The target is a nitroreductase family deazaflavin-dependent oxidoreductase from Pseudomonadota.

Target sequence: MIFLLRSPLHGLWSDSLMLITFKGRKSGKNFTTPVRYIQTDGTVRCFTGSENQWWRNLRGGANVVLRIRGKDRPYKAVAIDTNPEEVKKWLAYYLELFPQDAAYHDIKLNKDKAPLEGDLERASHEAIAVVADLPGGSHGDDD

Starting nanobody, numbered sequentially along the chain: EVQLVESGGGVVQPGGSLRLSCVASRITLGDVRVAWYRQTPGNQRDWLATILTNGGTYYADSVKGRFTVSRDNAKNTVYLQMNSLRPEDTALYYCRDLDYGYWGQGTLVTVSS

Modelled complex:
Amino acid sequence: MIFLLRSPLHGLWSDSLMLITFKGRKSGKNFTTPVRYIQTDGTVRCFTGSENQWWRNLRGGANVVLRIRGKDRPYKAVAIDTNPEEVKKWLAYYLELFPQDAAYHDIKLNKDKAPLEGDLERASHEAIAVVADLPGGSHGDDD
Amino acid sequence: EVQLVESGGGVVQPGGSLRLSCVASRITLGDVRVAWYRQTPGNQRDWLATILTNGGTYYADSVKGRFTVSRDNAKNTVYLQMNSLRPEDTALYYCRDLDYGYWGQGTLVTVSS
């Protein structure tokens, strides 16, 4: 659970973090975990190390609730565990925005804060990307 | 407890071949992604190859074309076939279950004339 501060840094953290809520596949109970995300063209992506077992609940797809900027919305999410080229592409983009997260993937950065290529290649096979889209297409953000 | 055990290491001349095995207990290797790594003294483990649950394979540039990863689900075993071995391939070789994070203890490969 991320404890939010009431400072300007709190606002920055809220903009880059979401809560993902999913059903545990064994228990049927809801679990919630905080993750940093990127969003492009309505698609939300986040990454986890494969040792963090929660992604297995999303293997093959699942309905989830994402809390982004204070709003809870349903998504369909899937864990990507069979497409390292897709993971590499989006992990590289993610690390352009959030180079501080490179350490979670054992990725070294050069002087320009760019991932070393060998570390990125390895990490693309070790990391799991979670990809989430709104069900049924377009969404209504406004009333 | 989950165990991964590597075997098949040994001493081989340059240009030679070896086949490494990774045998698992208490985990089904056909249900997880498996990778091979190697480590030389004083260095971090280097990734070499990955086999996915769907059978897809991926290789580091340093071994592409020389090493082949494969799986035999009936024997709960993943293999690393190493051909055209070079002295710089001398290392301790590990398999790893990428879904749960278990490591084997390693098998030593020495390439020398």
């Amino acid at each position: 659970m991320i404890f939010l501060l009431r400072s300007p840094l709190h606002g920055l953290w809220s903009d880059s973090l979401m809560l993902i809520t999913f059903k545990g596949r064994k228990s049927g109970k809801n679990f919630t975990t905080p993750v940093r995300y990127i969003q492009t063209d309505g698609t939300v992506r986040c990454f986890t190390g494969s040792e963090n077992q929660w992604w297995r609940n999303l293997r093959g797809g699942a309905n989830v609730v994402l809390r982004i900027r204070g709003k809870d919305r349903p998504y369909k999410a899937v864990a990507i565990d069979t497409n390292p080229e897709e993971v590499k592409k989006w992990l590289a983009y993610y690390l352009e925005l959030f180079p501080q997260d490179a350490a979670y993937h054992d990725i070294k950065l050069n002087k320009d804060k760019a991932p070393l290529e060998g570390d990125l290649e390895r990490a693309s096979h070790e990391a799991i990307a979670v990809v989430a889209d709104l069900p049924g297409g377009s969404h209504g953000d406004d009333d | 407890e989950v165990q991964l055990v590597e075997s098949g290491g040994g001493v081989v001349q340059p240009g030679g071949s070896l086949r490494l095995s990774c045998v698992a207990s208490r985990i089904t290797l056909g249900d997880v992604r498996v990778a091979w790594y190697r480590q030389t003294p004083g260095n971090q483990r280097d990734w070499l190859a990955t086999i996915l649950t769907n059978g897809g394979t991926y290789y580091a540039d340093s071994v592409k074309g020389r090493f082949t990863v494969s799986r035999d689900n009936a024997k709960n075993t993943v293999y690393l076939q190493m051909n055209s071995l070079r002295p710089e391939d001398t290392a301790l070789y590990y398999c790893r279950d990428l879904d749960y994070g278990y490591w084997g203890q390693g098998t030593l490969v020495t390439v020398s004339s």

All structures and binding effects here are model predictions, not experimental measurements.

## Candidate 1

What does p.Arg33Lys/p.Asn54Asp/p.Tyr58Phe do to the starting nanobody? It is predicted to bind far worse, so the start remains the parent.

In the parent, CDR1's Arg33 lies against target Asp81 and hydrogen-bonds to the backbone of target His125. In CDR2, Asn54 touches target Thr82, and Tyr58 rests on target Pro84 and His125. The candidate has no reliable modelled placement, and no single edit can be blamed.

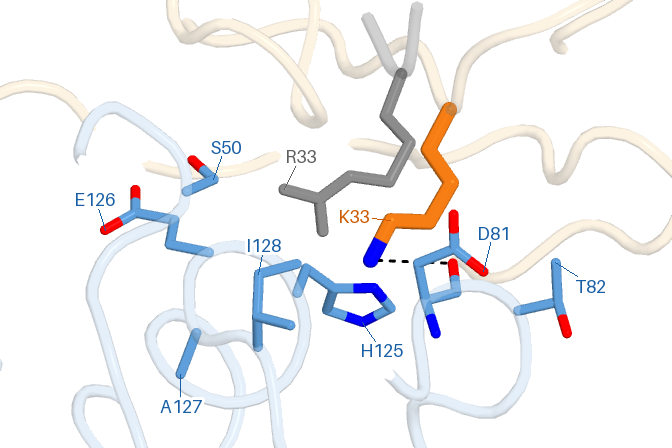
The p.Arg33Lys edit near target Asp81 and His125, with the old side chain gray, the new one orange and target residues blue. Dashes in these pictures mark polar contacts in a single prediction; a bond that most other predictions lack is treated as absent in the text.

## Candidate 2

How does p.Arg33Lys/p.Leu52Phe fare? By the model, it is far more likely to bind, and it becomes the parent.

Lys33 keeps the hydrogen bond to the target's His125 backbone but stops packing against Asp81. In CDR2, Phe52 retains leucine's contacts with target Thr82 and Pro84 and also reaches His125, which gains contacts with binder Thr50 and Leu98. The broader ring plausibly covers this patch better, though neither edit is tested alone.

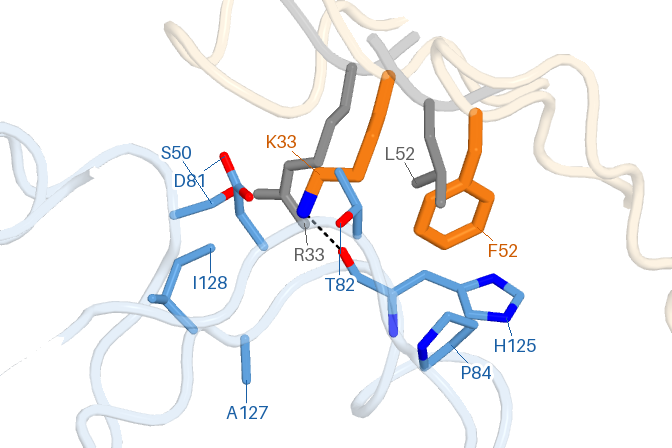
The p.Arg33Lys/p.Leu52Phe edits beside target Asp81, Thr82, Pro84 and His125.

## Candidate 3

What follows from p.Phe52Thr/p.Tyr100Gln? Predicted binding is much worse, and the parent stays.

Two binder rings disappear: Phe52 from target Thr82, Pro84 and His125, and CDR3's Tyr100 from target Arg56. Smaller polar side chains may cover too little surface, but the new complex is too uncertain to show this.

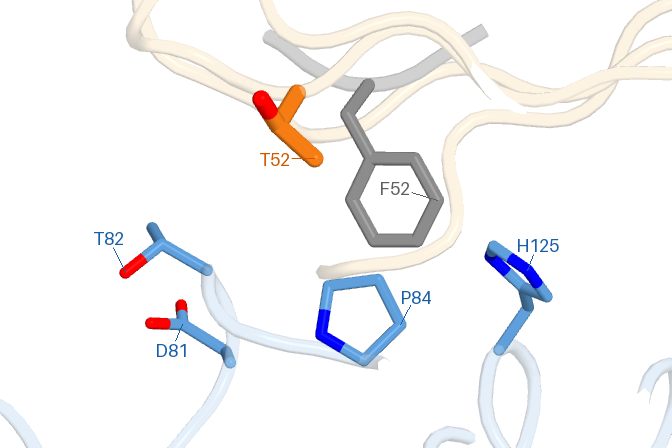
The p.Phe52Thr edit beside target Thr82, Pro84 and His125.

## Candidate 4

What is the effect of p.Thr50Pro/p.Thr53Pro/p.Gly101Lys? The combination is predicted to impair binding severely and is dropped.

Binder Thr50 packs against and hydrogen-bonds to target His125, while binder Thr53 and Gly101 only graze target Thr82 and Glu51, respectively. Proline lacks threonine's hydroxyl and restricts the backbone, so two could distort CDR2. Without a dependable modelled complex, that remains conjecture.

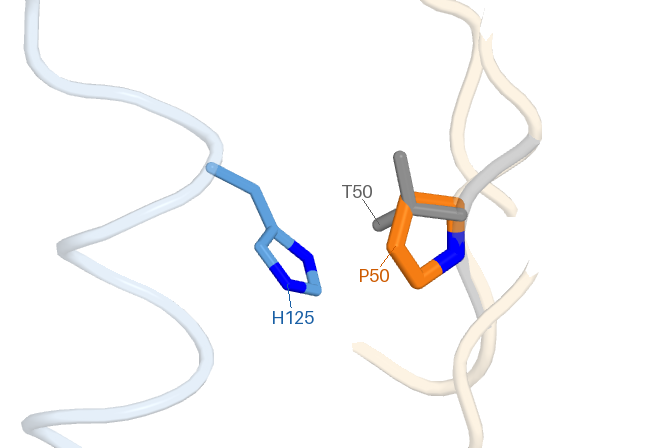
The p.Thr50Pro edit near target His125, laid onto the parent's pose.

## Candidate 5

How does p.Tyr59Ile/p.Asp99Tyr/p.Tyr100Ser compare with the parent? It is predicted to bind better, and all three edits carry forward.

CDR3's Asp99 forms a salt bridge with target Arg59 but sits near the like-charged target Asp81. Tyr99 gives up that bridge, hydrogen-bonds to Asp81, packs against target Ser50 and Trp55, and keeps a backbone hydrogen bond with target Arg56. Binder Lys33 also gains a bond to Ser50.

Binder Ser100 loses tyrosine's packing on Arg56, and binder position 59 makes no lasting contact either way. Replacing repulsion with packing at 99 is a plausible explanation, though not an isolated one.

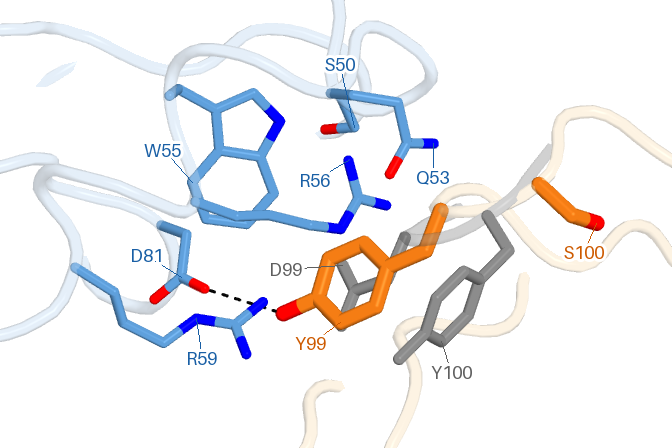
The p.Asp99Tyr/p.Tyr100Ser edits among target Ser50, Trp55, Arg56, Arg59 and Asp81.

## Candidate 6

What does p.Phe52Lys do alone? It makes the nanobody far less likely to bind, by the model, and is not kept.

No trustworthy complex emerges, but here one edit is responsible. A flexible, charged chain is probably a poor substitute for a flat ring against target Thr82, Pro84 and His125, even with the target's acidic Asp81 nearby.

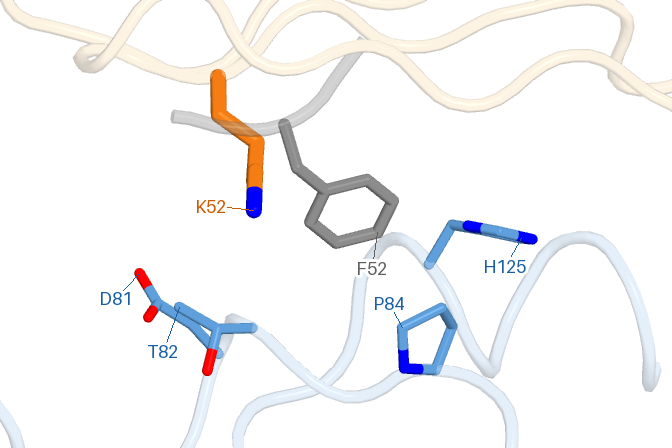
The p.Phe52Lys edit near target Asp81, Thr82, Pro84 and His125.

## Candidate 7

What happens with p.Arg96Asn/p.Tyr99Ser in CDR3? The candidate is predicted to bind much worse, leaving the parent unchanged.

Binder Arg96's salt bridge to target Glu126 vanishes, and Asn96 makes no consistent contact. Ser99 only brushes the target, losing tyrosine's packing on Ser50 and Trp55 and its bonds to Arg56 and Asp81. Serine has a hydroxyl too, but apparently lacks the reach. Either loss could contribute.

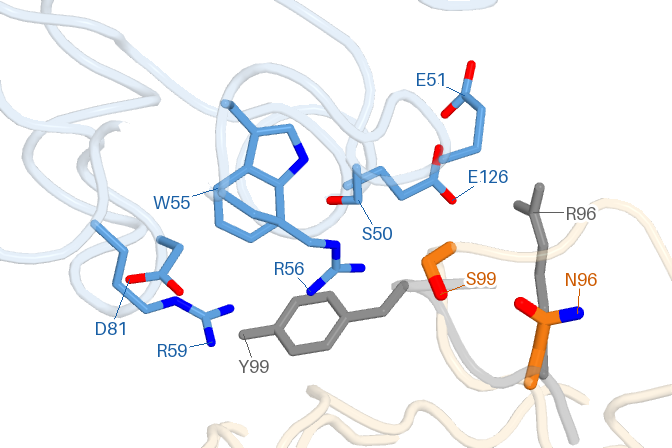
The p.Arg96Asn/p.Tyr99Ser edits near target Ser50, Trp55, Asp81 and Glu126.

## Candidate 8

How does the model judge p.Tyr58Arg/p.Tyr99Ile/p.Gly101Asp? Binding becomes far less likely, by the model, so the parent stands.

The binder loses its rings against target Pro84 and Trp55, and isoleucine cannot reproduce Tyr99's side-chain hydrogen bond to target Asp81. Binder Asp101 might also repel target Glu51. With the placement unresolved, these explanations cannot be separated.

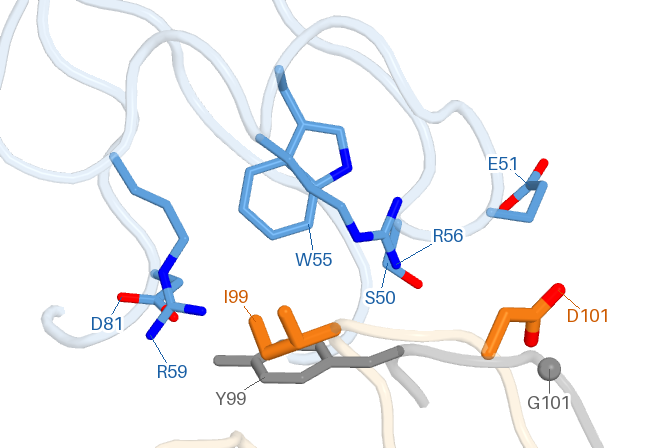
The p.Tyr99Ile/p.Gly101Asp edits near target Glu51, Trp55 and Asp81.

## Candidate 9

What comes of p.Gly101Ser? It is predicted to improve binding and gives the new parent.

The contacts do not explain why. Like glycine, binder Ser101 only skims target Glu51, and the salt bridge from binder Arg96 to target Glu126 is lost. Serine may steady CDR3 by limiting backbone freedom. The bridge, at least, seems dispensable.

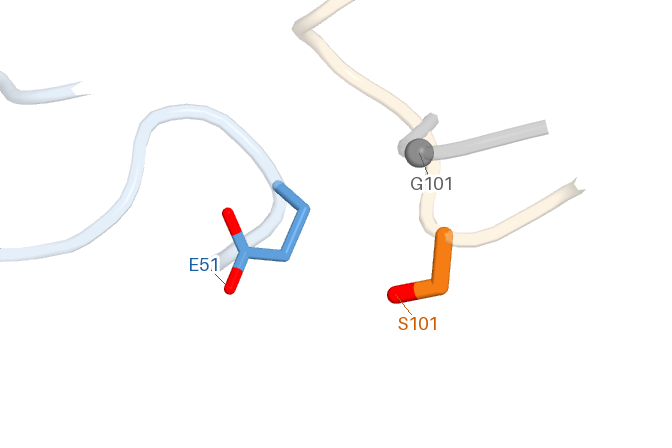
The p.Gly101Ser edit beside target Glu51.

## Candidate 10

What does p.Phe52Lys/p.Tyr58Arg/p.Ser100Lys bring? Predicted binding worsens sharply, and the edits are discarded.

The parent's Tyr58 now packs against target Pro84, Glu85 and His125 and hydrogen-bonds to Glu85, while its Ser100 lightly touches target Glu51. Positive charges might suit those glutamates, yet the model finds no convincing arrangement. Since p.Phe52Lys is damaging alone, little can be learned about the other two edits.

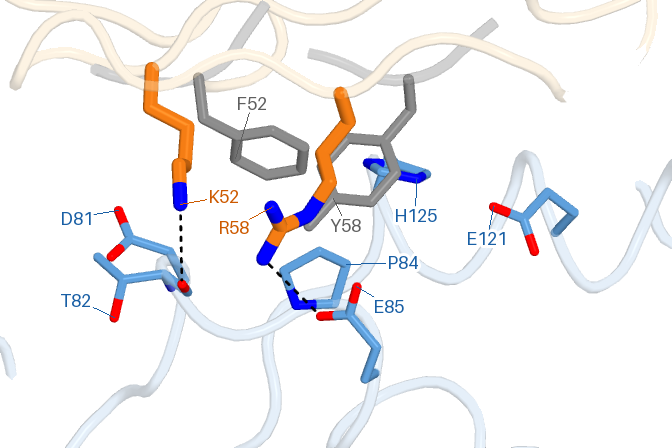
The p.Phe52Lys/p.Tyr58Arg edits near target Thr82, Pro84, Glu85 and His125.

## Candidate 11

How does p.Arg96Gly/p.Ser101Asp affect the design? It is predicted to impair binding greatly, and the parent is retained.

Both binder positions have only marginal contacts, Arg96 with target Glu51 and Glu126 and Ser101 with Glu51, and the candidate's placement is uncertain. Removing a positive charge and adding a negative one may be unfavorable beside these glutamates. Glycine could also loosen CDR3.

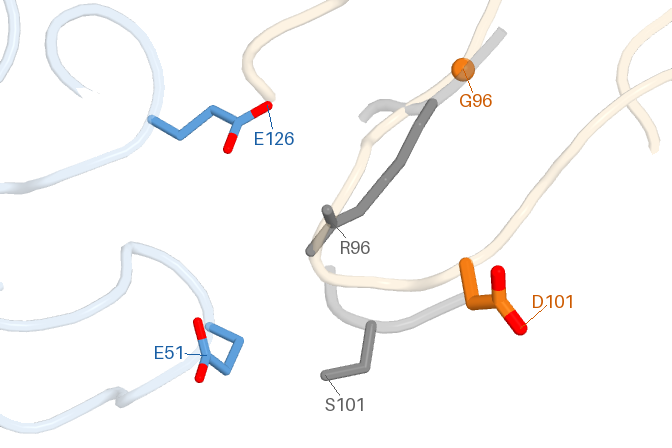
The p.Arg96Gly/p.Ser101Asp edits near target Glu51 and Glu126.

## Candidate 12

What is expected of p.Asn54Asp/p.Tyr58Asp? This pair is predicted to bind far worse and is set aside.

Binder position 54 still just grazes target Thr82. Asp58 touches and hydrogen-bonds to target His125 but loses tyrosine's contacts with Pro84 and Glu85. Binder Lys33 and Leu98 also exchange some partners. Lost ring packing and added negative charge near an acidic surface may both matter.

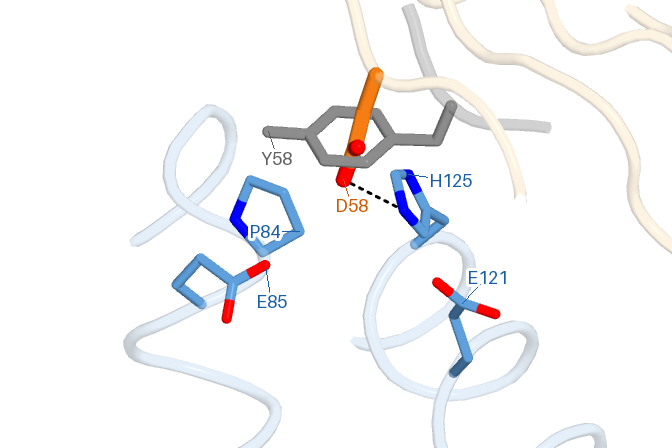
The p.Tyr58Asp edit near target Pro84, Glu85 and His125.

## Candidate 13

Where does p.Arg96Asp/p.Tyr99Gln leave the nanobody? It is much less likely to bind, by the model, so the parent holds.

Binder Asp96 reverses the charge near target Glu51 and Glu126. Gln99 can form hydrogen bonds but has no ring to lay against target Ser50, Trp55, Arg56 and Asp81. Both are plausible costs, though no well-defined complex confirms them.

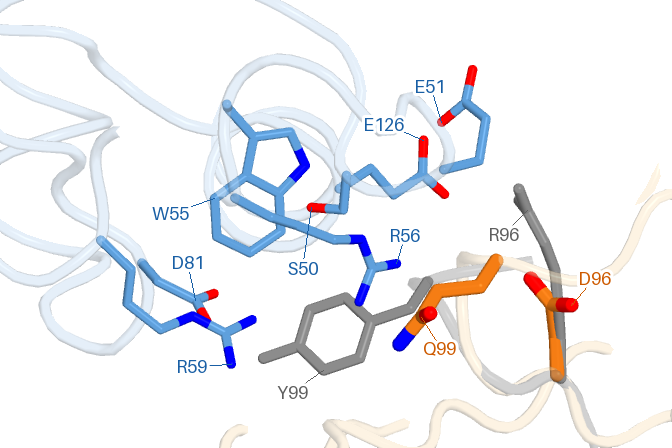
The p.Arg96Asp/p.Tyr99Gln edits, laid onto the parent's pose, near target Glu51, Trp55, Asp81 and Glu126.

## Candidate 14

What changes with p.Tyr99Phe? The nanobody is predicted to bind worse, and tyrosine stays.

Phe99 still packs against target Ser50 and Trp55 and keeps the backbone bond with Arg56. It loses the hydrogen bond to target Asp81 and the packing on Arg56 and Asp81. The parent's Lys33 salt bridge to Asp81 also goes, although binder Phe52 now touches that residue. Only a hydroxyl is removed, suggesting that it helps organize the polar contacts around Asp81.

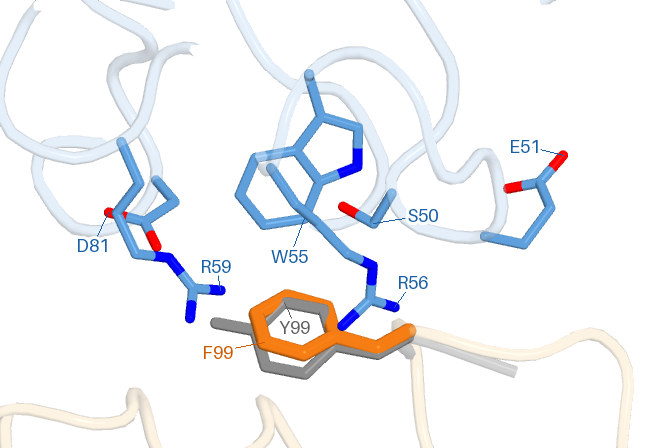
The p.Tyr99Phe edit beside target Ser50, Trp55, Arg56 and Asp81.

## Candidate 15

How does p.Tyr58Phe/p.Arg96Glu perform? The model predicts far worse binding, and neither edit is adopted.

Binder Phe58 keeps a ring but lacks the hydroxyl for bonding to target Glu85, while binder Glu96 puts negative charge near target Glu51 and Glu126. The model cannot place the candidate reliably, and either edit could be responsible.

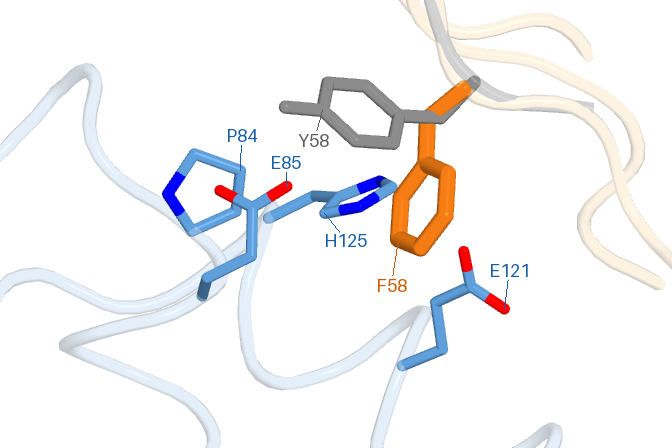
The p.Tyr58Phe edit, laid onto the parent's pose, near target Pro84, Glu85 and His125.

## What the predictions favor

Candidate 9 is the best overall. It carries p.Arg33Lys/p.Leu52Phe/p.Tyr59Ile/p.Asp99Tyr/p.Tyr100Ser/p.Gly101Ser and is predicted to bind far better than the start, with a confidently modelled interface.

Final sequence: EVQLVESGGGVVQPGGSLRLSCVASRITLGDVKVAWYRQTPGNQRDWLATIFTNGGTYIADSVKGRFTVSRDNAKNTVYLQMNSLRPEDTALYYCRDLYSSYWGQGTLVTVSS

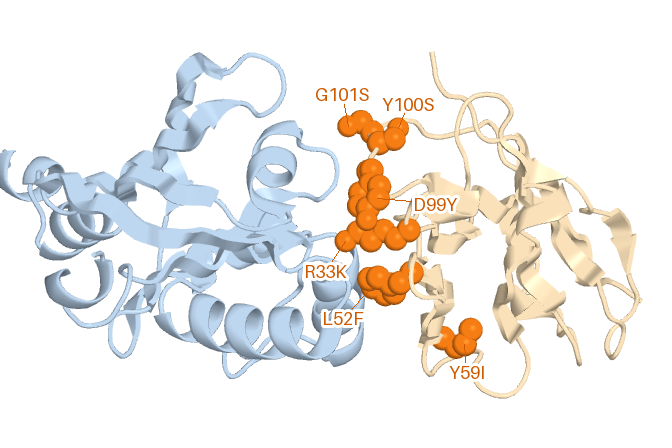
The final complex, with the target pale blue, the binder pale orange and side chains that differ from the start as orange spheres.

The predictions favor aromatic cover of the target's helical Pro84 and His125, supplied by binder Phe52 and Tyr58, with binder Trp47, Thr50 and Leu98 also surrounding His125. At binder position 99 they favor tyrosine, whose ring meets target Trp55 and whose hydroxyl reaches the loop residue Asp81. Binder Lys33 links target Asp81, Ser50 and His125, while framework Tyr37 and Gln44 hydrogen-bond to target Glu126 and Lys108, respectively. Serine is preferred to glycine at binder position 101, for unclear reasons.

Single edits argue against lysine at binder position 52 and against removing the Tyr99 hydroxyl. Combined edits suggest, less firmly, avoiding prolines in CDR2, replacements for Tyr58 or Arg96, and new acidic side chains facing this target's aspartate and glutamates.